# Reading the interface between a minibinder and a predicted esterase

The starting design is a minibinder of 72 residues that lays its β-strands across helices and loops of the target, a predicted esterase from the Terrabacteria group. All structures and binding effects described here are computed, and none has been measured.

Target sequence: MEMMSYFMEEVYRGSNPGYGSGDLIIATYGARGDRYAYGTYHEVMEDPENLPTGHRGFKEEVMASMRAELESAEAYEPCGVDFLDSLFRESDSKRAEAMRKALEFMETR

Starting binder sequence: MIRLYYVVKEFGNKHEIKIEVEDDDGNSRFRRRTVRADRDRTIDVVLALGDDDRRVRVRIVVDDGDVDVELV

A model of the two together, with the target as the first chain:
Amino acid sequence: MEMMSYFMEEVYRGSNPGYGSGDLIIATYGARGDRYAYGTYHEVMEDPENLPTGHRGFKEEVMASMRAELESAEAYEPCGVDFLDSLFRESDSKRAEAMRKALEFMETR
Amino acid sequence: MIRLYYVVKEFGNKHEIKIEVEDDDGNSRFRRRTVRADRDRTIDVVLALGDDDRRVRVRIVVDDGDVDVELV
Repeated sequence: MEMMSYFMEEVYRGSNPGYGSGDLIIATYGARGDRYAYGTYHEVMEDPENLPTGHRGFKEEVMASMRAELESAEAYEPCGVDFLDSLFRESDSKRAEAMRKALEFMETR
Repeated sequence: MIRLYYVVKEFGNKHEIKIEVEDDDGNSRFRRRTVRADRDRTIDVVLALGDDDRRVRVRIVVDDGDVDVELV
């Protein structure tokens, strides 16, 4: 069993608890420090078996997942109910910002 | 009474789920999750609603590529 190296970086701090209850982190792990996971602290550190494909893995796979998430957030599709669209559009705007910062961080790794 | 609203957006092999819960006292809570579309799973999301430690549990079920979201 290989010894795990572990480094966490807080990449984005949520401005409203209603948008996922916290900050976005990226954890670096693996014996060579060459694997990454991203999400909330709970998702990454306490419940990693529920992370979607691409939310953990090697740099290229994780960055592809981040780019796809950014594209999805930028292509917001209204549901047609005004108060929901207002909330959901704001959430996607913040998620896009978080993904841009995550990608910027990953490019330095 | 707790009201649940949600939308699901497919992108790639994933579902993006946005959830809003509300009570009759003006409290609300939002959560977003992304899940694999190609794998059956059940995920419970627990939301703190209001200041009184009331917890609302929302269950996301992925079954044969379909997504169900329900209060538990």

The binder's Y5, V7, E20 and F30 rest on a hydrophobic patch that includes the target's F83, L84, L87 and F88. Beside it, binder E16 and K18 form salt bridges with target R95 and D92, respectively. Further along, binder T34, R36 and R41 meet the target loop carrying N50 and P52.

Each mutant makes one replacement in the binder and is compared with the best design so far. A replacement is carried forward only where stated.

## Strand 2 and the surface it crosses

Problem: What does K18I, on strand 2, do?

Solution: It is expected to hurt. The lysine lies against target F88 and pairs with D92, whereas isoleucine has no charge to offer. The mutant cannot be placed reliably on the target, so its contacts are unknown.

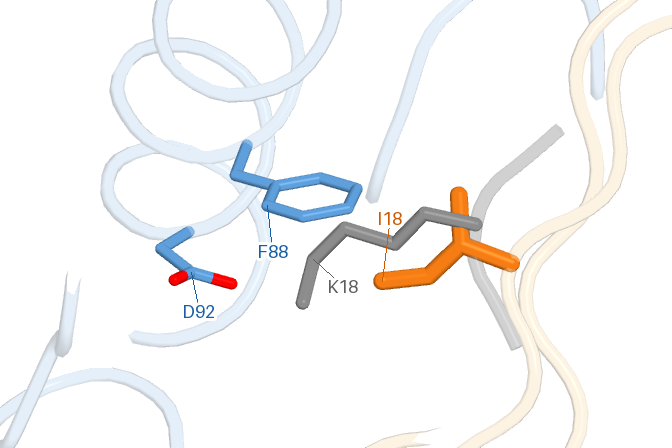
K18I near target F88 and D92, with the old side chain gray, the new one orange and target residues blue, as in every close-up. Only one of the repeated predictions is pictured each time, with dashes for its possible hydrogen bonds; the discussion ignores those that don't recur across predictions.

Problem: How does K14N, on the same strand, fare?

Solution: It ranks higher and is carried forward. The lysine hydrogen-bonds to target S65. The shorter asparagine instead nestles against P52 and T53 and bonds to the T53 backbone, while binder N13 also settles on T53. Its amide appears well suited to this loop.

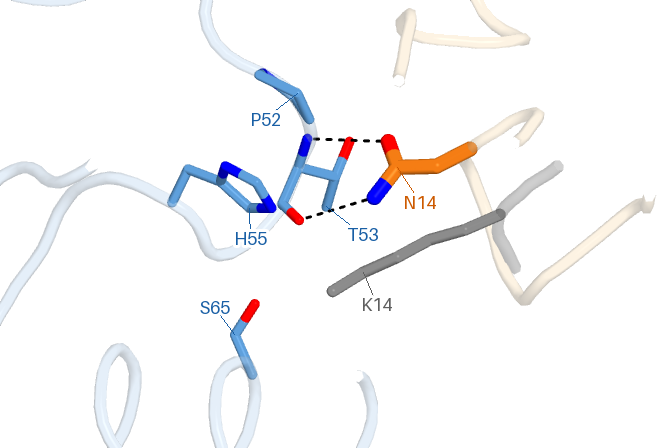
K14N with target P52, T53, H55 and S65.

Problem: What follows from E20F, further along strand 2?

Solution: Predicted binding is improved, and F20 joins N14 in the best design so far. The glutamate holds a charge against target L84 and L87. Phenylalanine covers these along with F83 and F88, probably a better match for so nonpolar a surface.

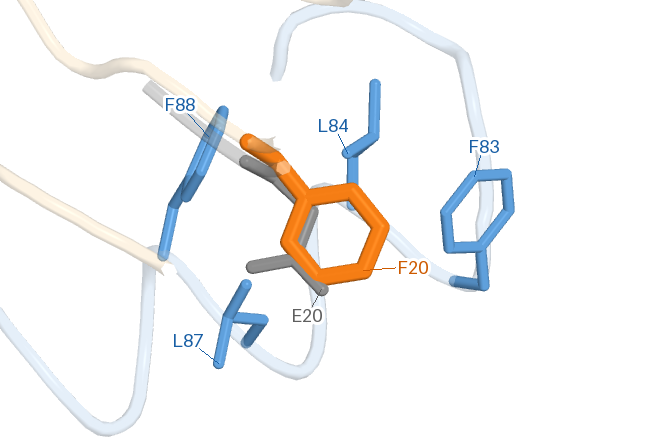
E20F with target F83, L84, L87 and F88.

Problem: How does K18H compare with the lysine?

Solution: It ranks far lower. Histidine still touches target F88, but the salt bridge to D92 becomes a hydrogen bond. A shorter, mostly neutral side chain seems a poor substitute for a full positive charge.

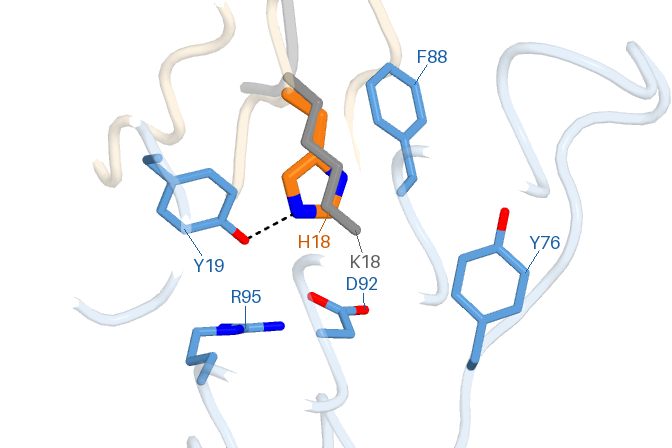
K18H with target Y19, Y76, F88, D92 and R95.

## The flanking strands

Problem: What is the effect of R41P, on strand 4?

Solution: It is predicted to be harmful. Arginine pairs with target D47 and leans on N50. Proline only grazes N50, and binder R39 loses its hydrogen bond to that residue. Proline also lacks a backbone NH, which may unsettle the strand.

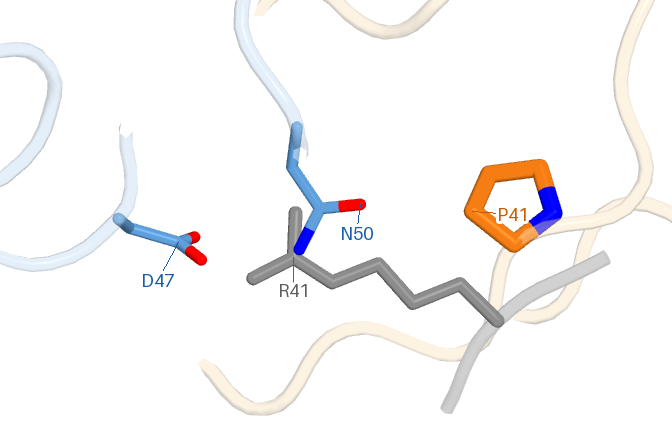
R41P with target D47 and N50.

Problem: What happens with K9M, on strand 1?

Solution: Predicted binding is reduced. The lysine hydrogen-bonds to the backbone and side chain of target S72. Methionine is similarly long but merely brushes S72 and E77, suggesting that the amino group is what counts.

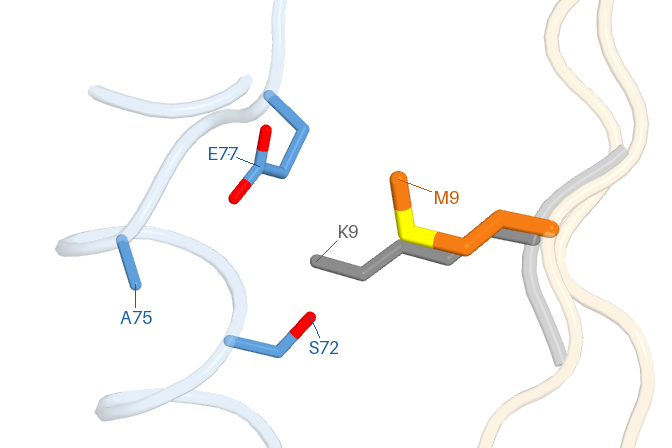
K9M with target S72, A75 and E77.

Problem: Where does R32K, on strand 3, rank?

Solution: It ranks much lower. Like arginine, lysine lies against target Y19 and R95, and it adds G18. Binder K9 loses its bond to the S72 backbone, but the contacts hardly explain so large a drop.

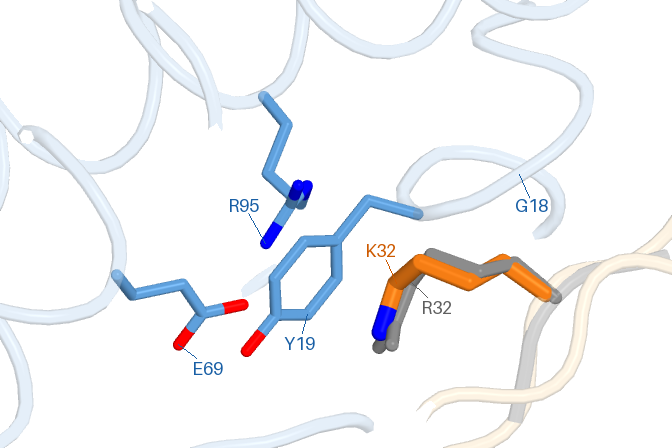
R32K with target G18, Y19, E69 and R95.

## The P52 loop and the hydrophobic patch

Problem: What does N14S do on strand 2?

Solution: It is expected to hurt considerably. Serine scarcely reaches target P52 and loses asparagine's bond to the T53 backbone, and binder N13 no longer rests on T53. Serine is polar, but apparently too short.

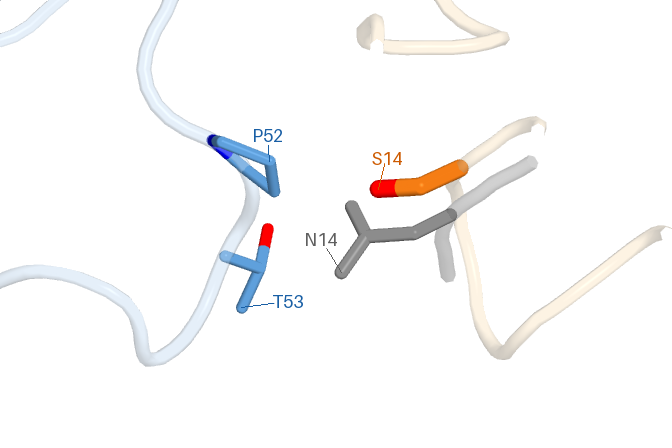
N14S with target P52 and T53.

Problem: How does N14W fare at the same site?

Solution: Predicted binding is greatly reduced. Tryptophan lies against target P52 and H55 but gives up T53, and binder T34 loses contact with P52. Added bulk does not seem to replace a well-placed hydrogen bond.

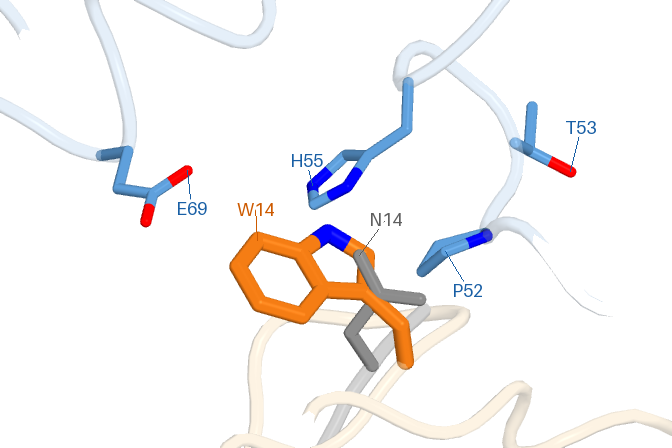
N14W with target P52, T53, H55 and E69.

Problem: What comes of N14K, which restores the starting residue with F20 now present?

Solution: The mutant ranks far lower. Lysine touches target P52 and regains S65, but lacks asparagine's bond to the T53 backbone. This agrees with the earlier comparison of these residues.

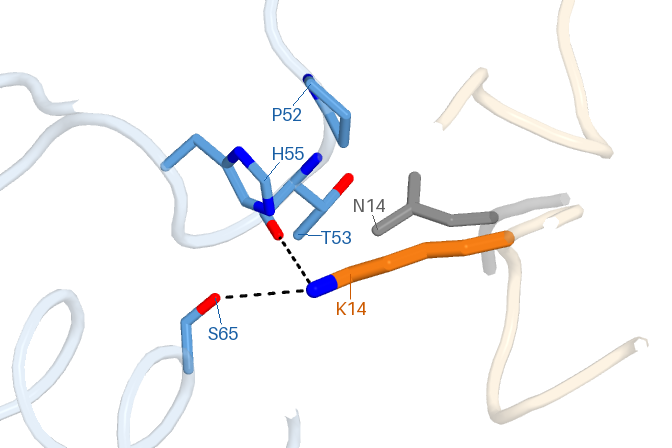
N14K with target P52, T53, H55 and S65.

Problem: What is the effect of V35T, on strand 3?

Solution: It is predicted to be harmless, with no clear gain, so V35 stays. Valine and threonine are alike in shape and both only skim target P52, leaving the new hydroxyl little to do.

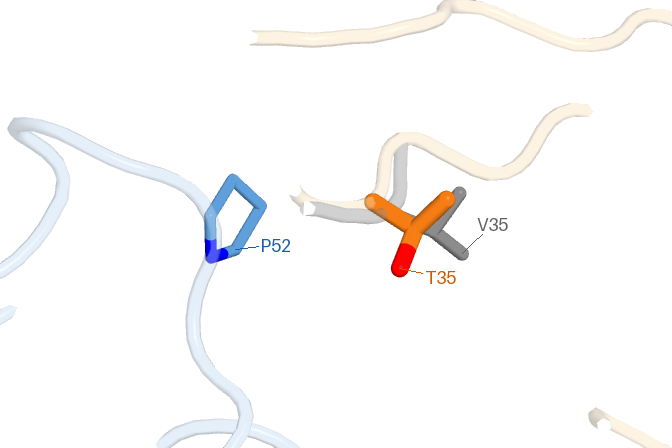
V35T with target P52.

Problem: How does Y5D, on strand 1, compare?

Solution: It ranks lower. Tyrosine covers target F83 and L84, while aspartate keeps only L84. Losing the ring and putting a charge beside the hydrophobic patch probably both carry a cost.

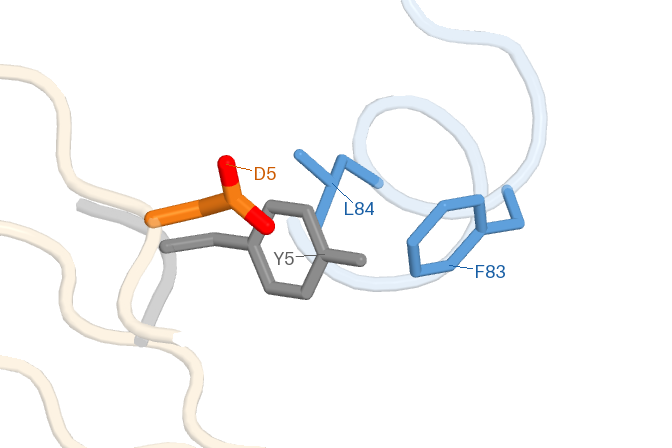
Y5D with target F83 and L84.

Problem: What happens with N14L, on strand 2?

Solution: It is predicted to be very harmful. Leucine is close to asparagine in size, but its side chain cannot hydrogen-bond to target T53. That explanation is tentative, because no dependable bound arrangement emerges for the mutant.

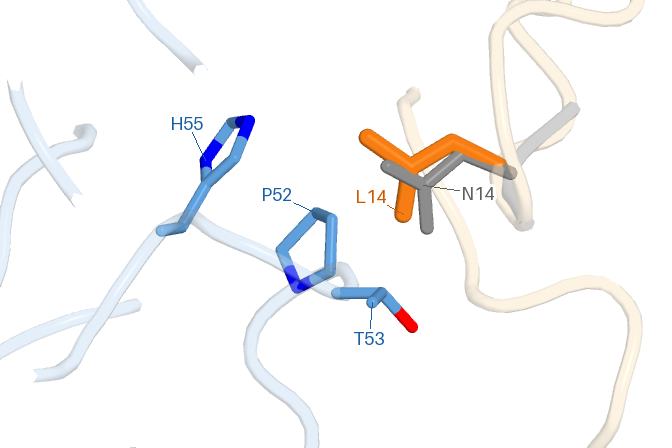
N14L laid onto the earlier design's pose, with target P52, T53 and H55.

## Across the sheet, from strand 2 to strand 4

Problem: What does E16D, on strand 2, do?

Solution: It is expected to help greatly, and D16 is carried forward with N14 and F20. Both acids pair with target R95 and sit near the like-charged D92, and binder K9 even loses a hydrogen bond to S72. The contacts do not explain the gain, though the shorter side chain may sacrifice less freedom in forming the salt bridge.

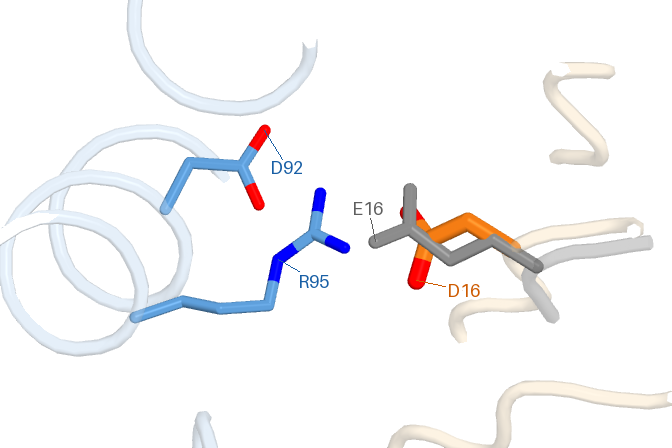
E16D with target D92 and R95.

Problem: How does K18F fare on the same strand?

Solution: Predicted binding is sharply reduced. The ring meets target F88 and D92 but cannot form lysine's salt bridge, and binder K9 loses its bonds to the backbone of S72 and A75. As with isoleucine and histidine, the missing charge is a likely cause.

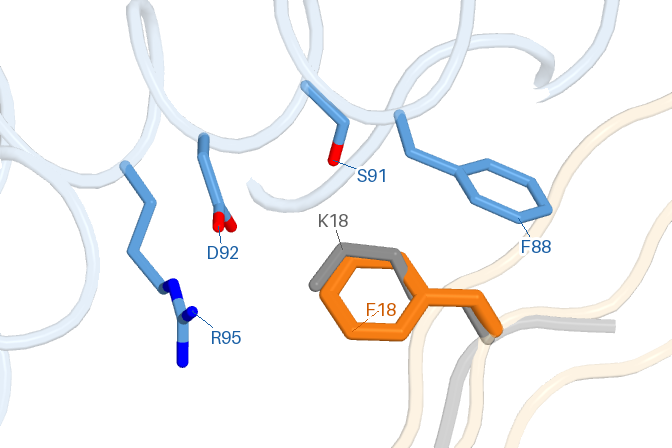
K18F with target F88, S91, D92 and R95.

Problem: What follows from R36L, on strand 3?

Solution: The mutant ranks much lower. Arginine lies along target L51 and P52, whereas leucine shifts to P52 and T53. Reach toward L51 may matter, but with polar contacts gained elsewhere, the size of the loss is hard to explain.

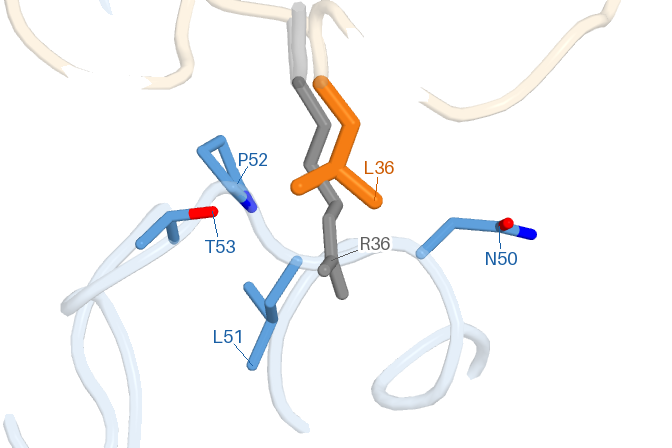
R36L with target N50, L51, P52 and T53.

Problem: What is the effect of F20A, on strand 2?

Solution: It is expected to hurt badly. Alanine retains target F88 but leaves F83, L84 and L87, and binder V7 loses C79. Together with the glutamate comparison, this suggests the site needs a side chain that is both large and nonpolar.

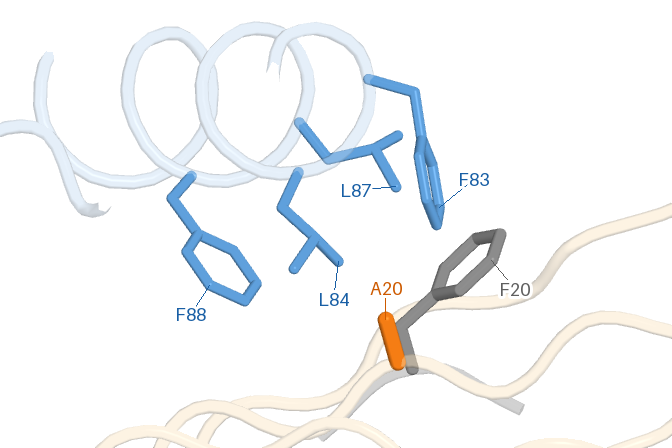
F20A with target F83, L84, L87 and F88.

Problem: How does R41K, on strand 4, compare?

Solution: Predicted binding is essentially unchanged, and R41 stays. Lysine keeps the contact with target N50 but not the salt bridge to D47. That bridge therefore looks dispensable, and proline's penalty more likely comes from losing N50 or disturbing the backbone.

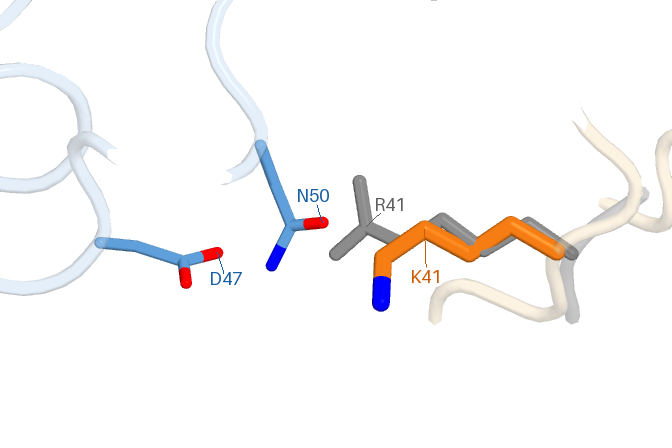
R41K with target D47 and N50.

Problem: What happens with R31P, on strand 3?

Solution: It is predicted to be harmful. Arginine only brushes target G20, and proline makes no lasting contact. However, neighbouring binder F30 comes away from target F88 and S91, suggesting that proline distorts the strand that positions it.

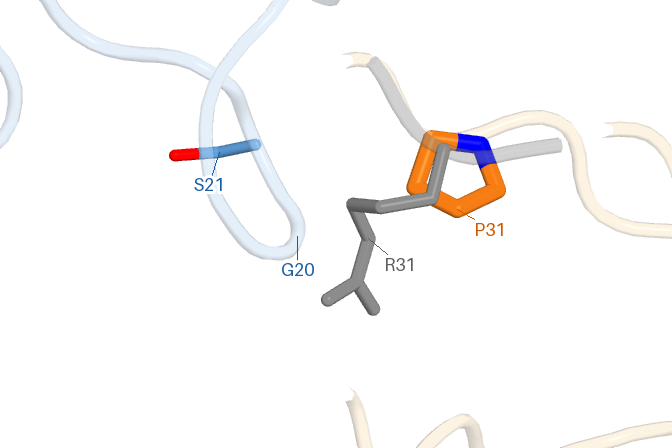
R31P with target G20 and S21.

## What this target wants from a binder

The best design overall carries K14N, E16D and E20F. It ranks far higher than the start, and its interface is modelled with confidence.

Final binder sequence: MIRLYYVVKEFGNNHDIKIFVEDDDGNSRFRRRTVRADRDRTIDVVLALGDDDRRVRVRIVVDDGDVDVELV

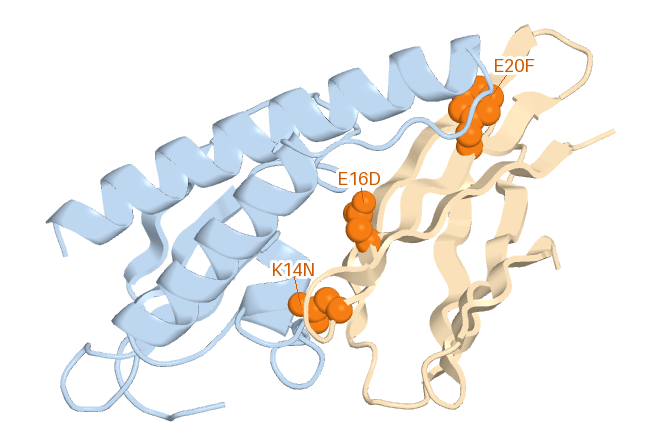
The whole final complex, with the target pale blue, the binder pale orange and side chains that differ from the start as orange spheres.

On the target's hydrophobic patch, from F83 to F88, the predictions favor aromatic side chains at binder positions 5 and 20, with V7 and F30 alongside. Small or acidic residues at 5 and 20 fare worse.

At the polar sites, they favor specific lengths and chemistry: asparagine at binder position 14 for the target's T53 backbone, aspartate at 16 for R95, lysine at 18 for D92, and lysine at 9 for the backbone of S72 and A75. Arginine is preferred to lysine at 32 and to leucine at 36, for less evident reasons. Position 41 accepts either long basic residue, and 35 accepts valine or threonine.

The predictions argue against proline at strand positions 31 and 41, against trading the polar groups at 9, 14 and 18 for hydrophobic ones, and against assuming that similar residues are interchangeable.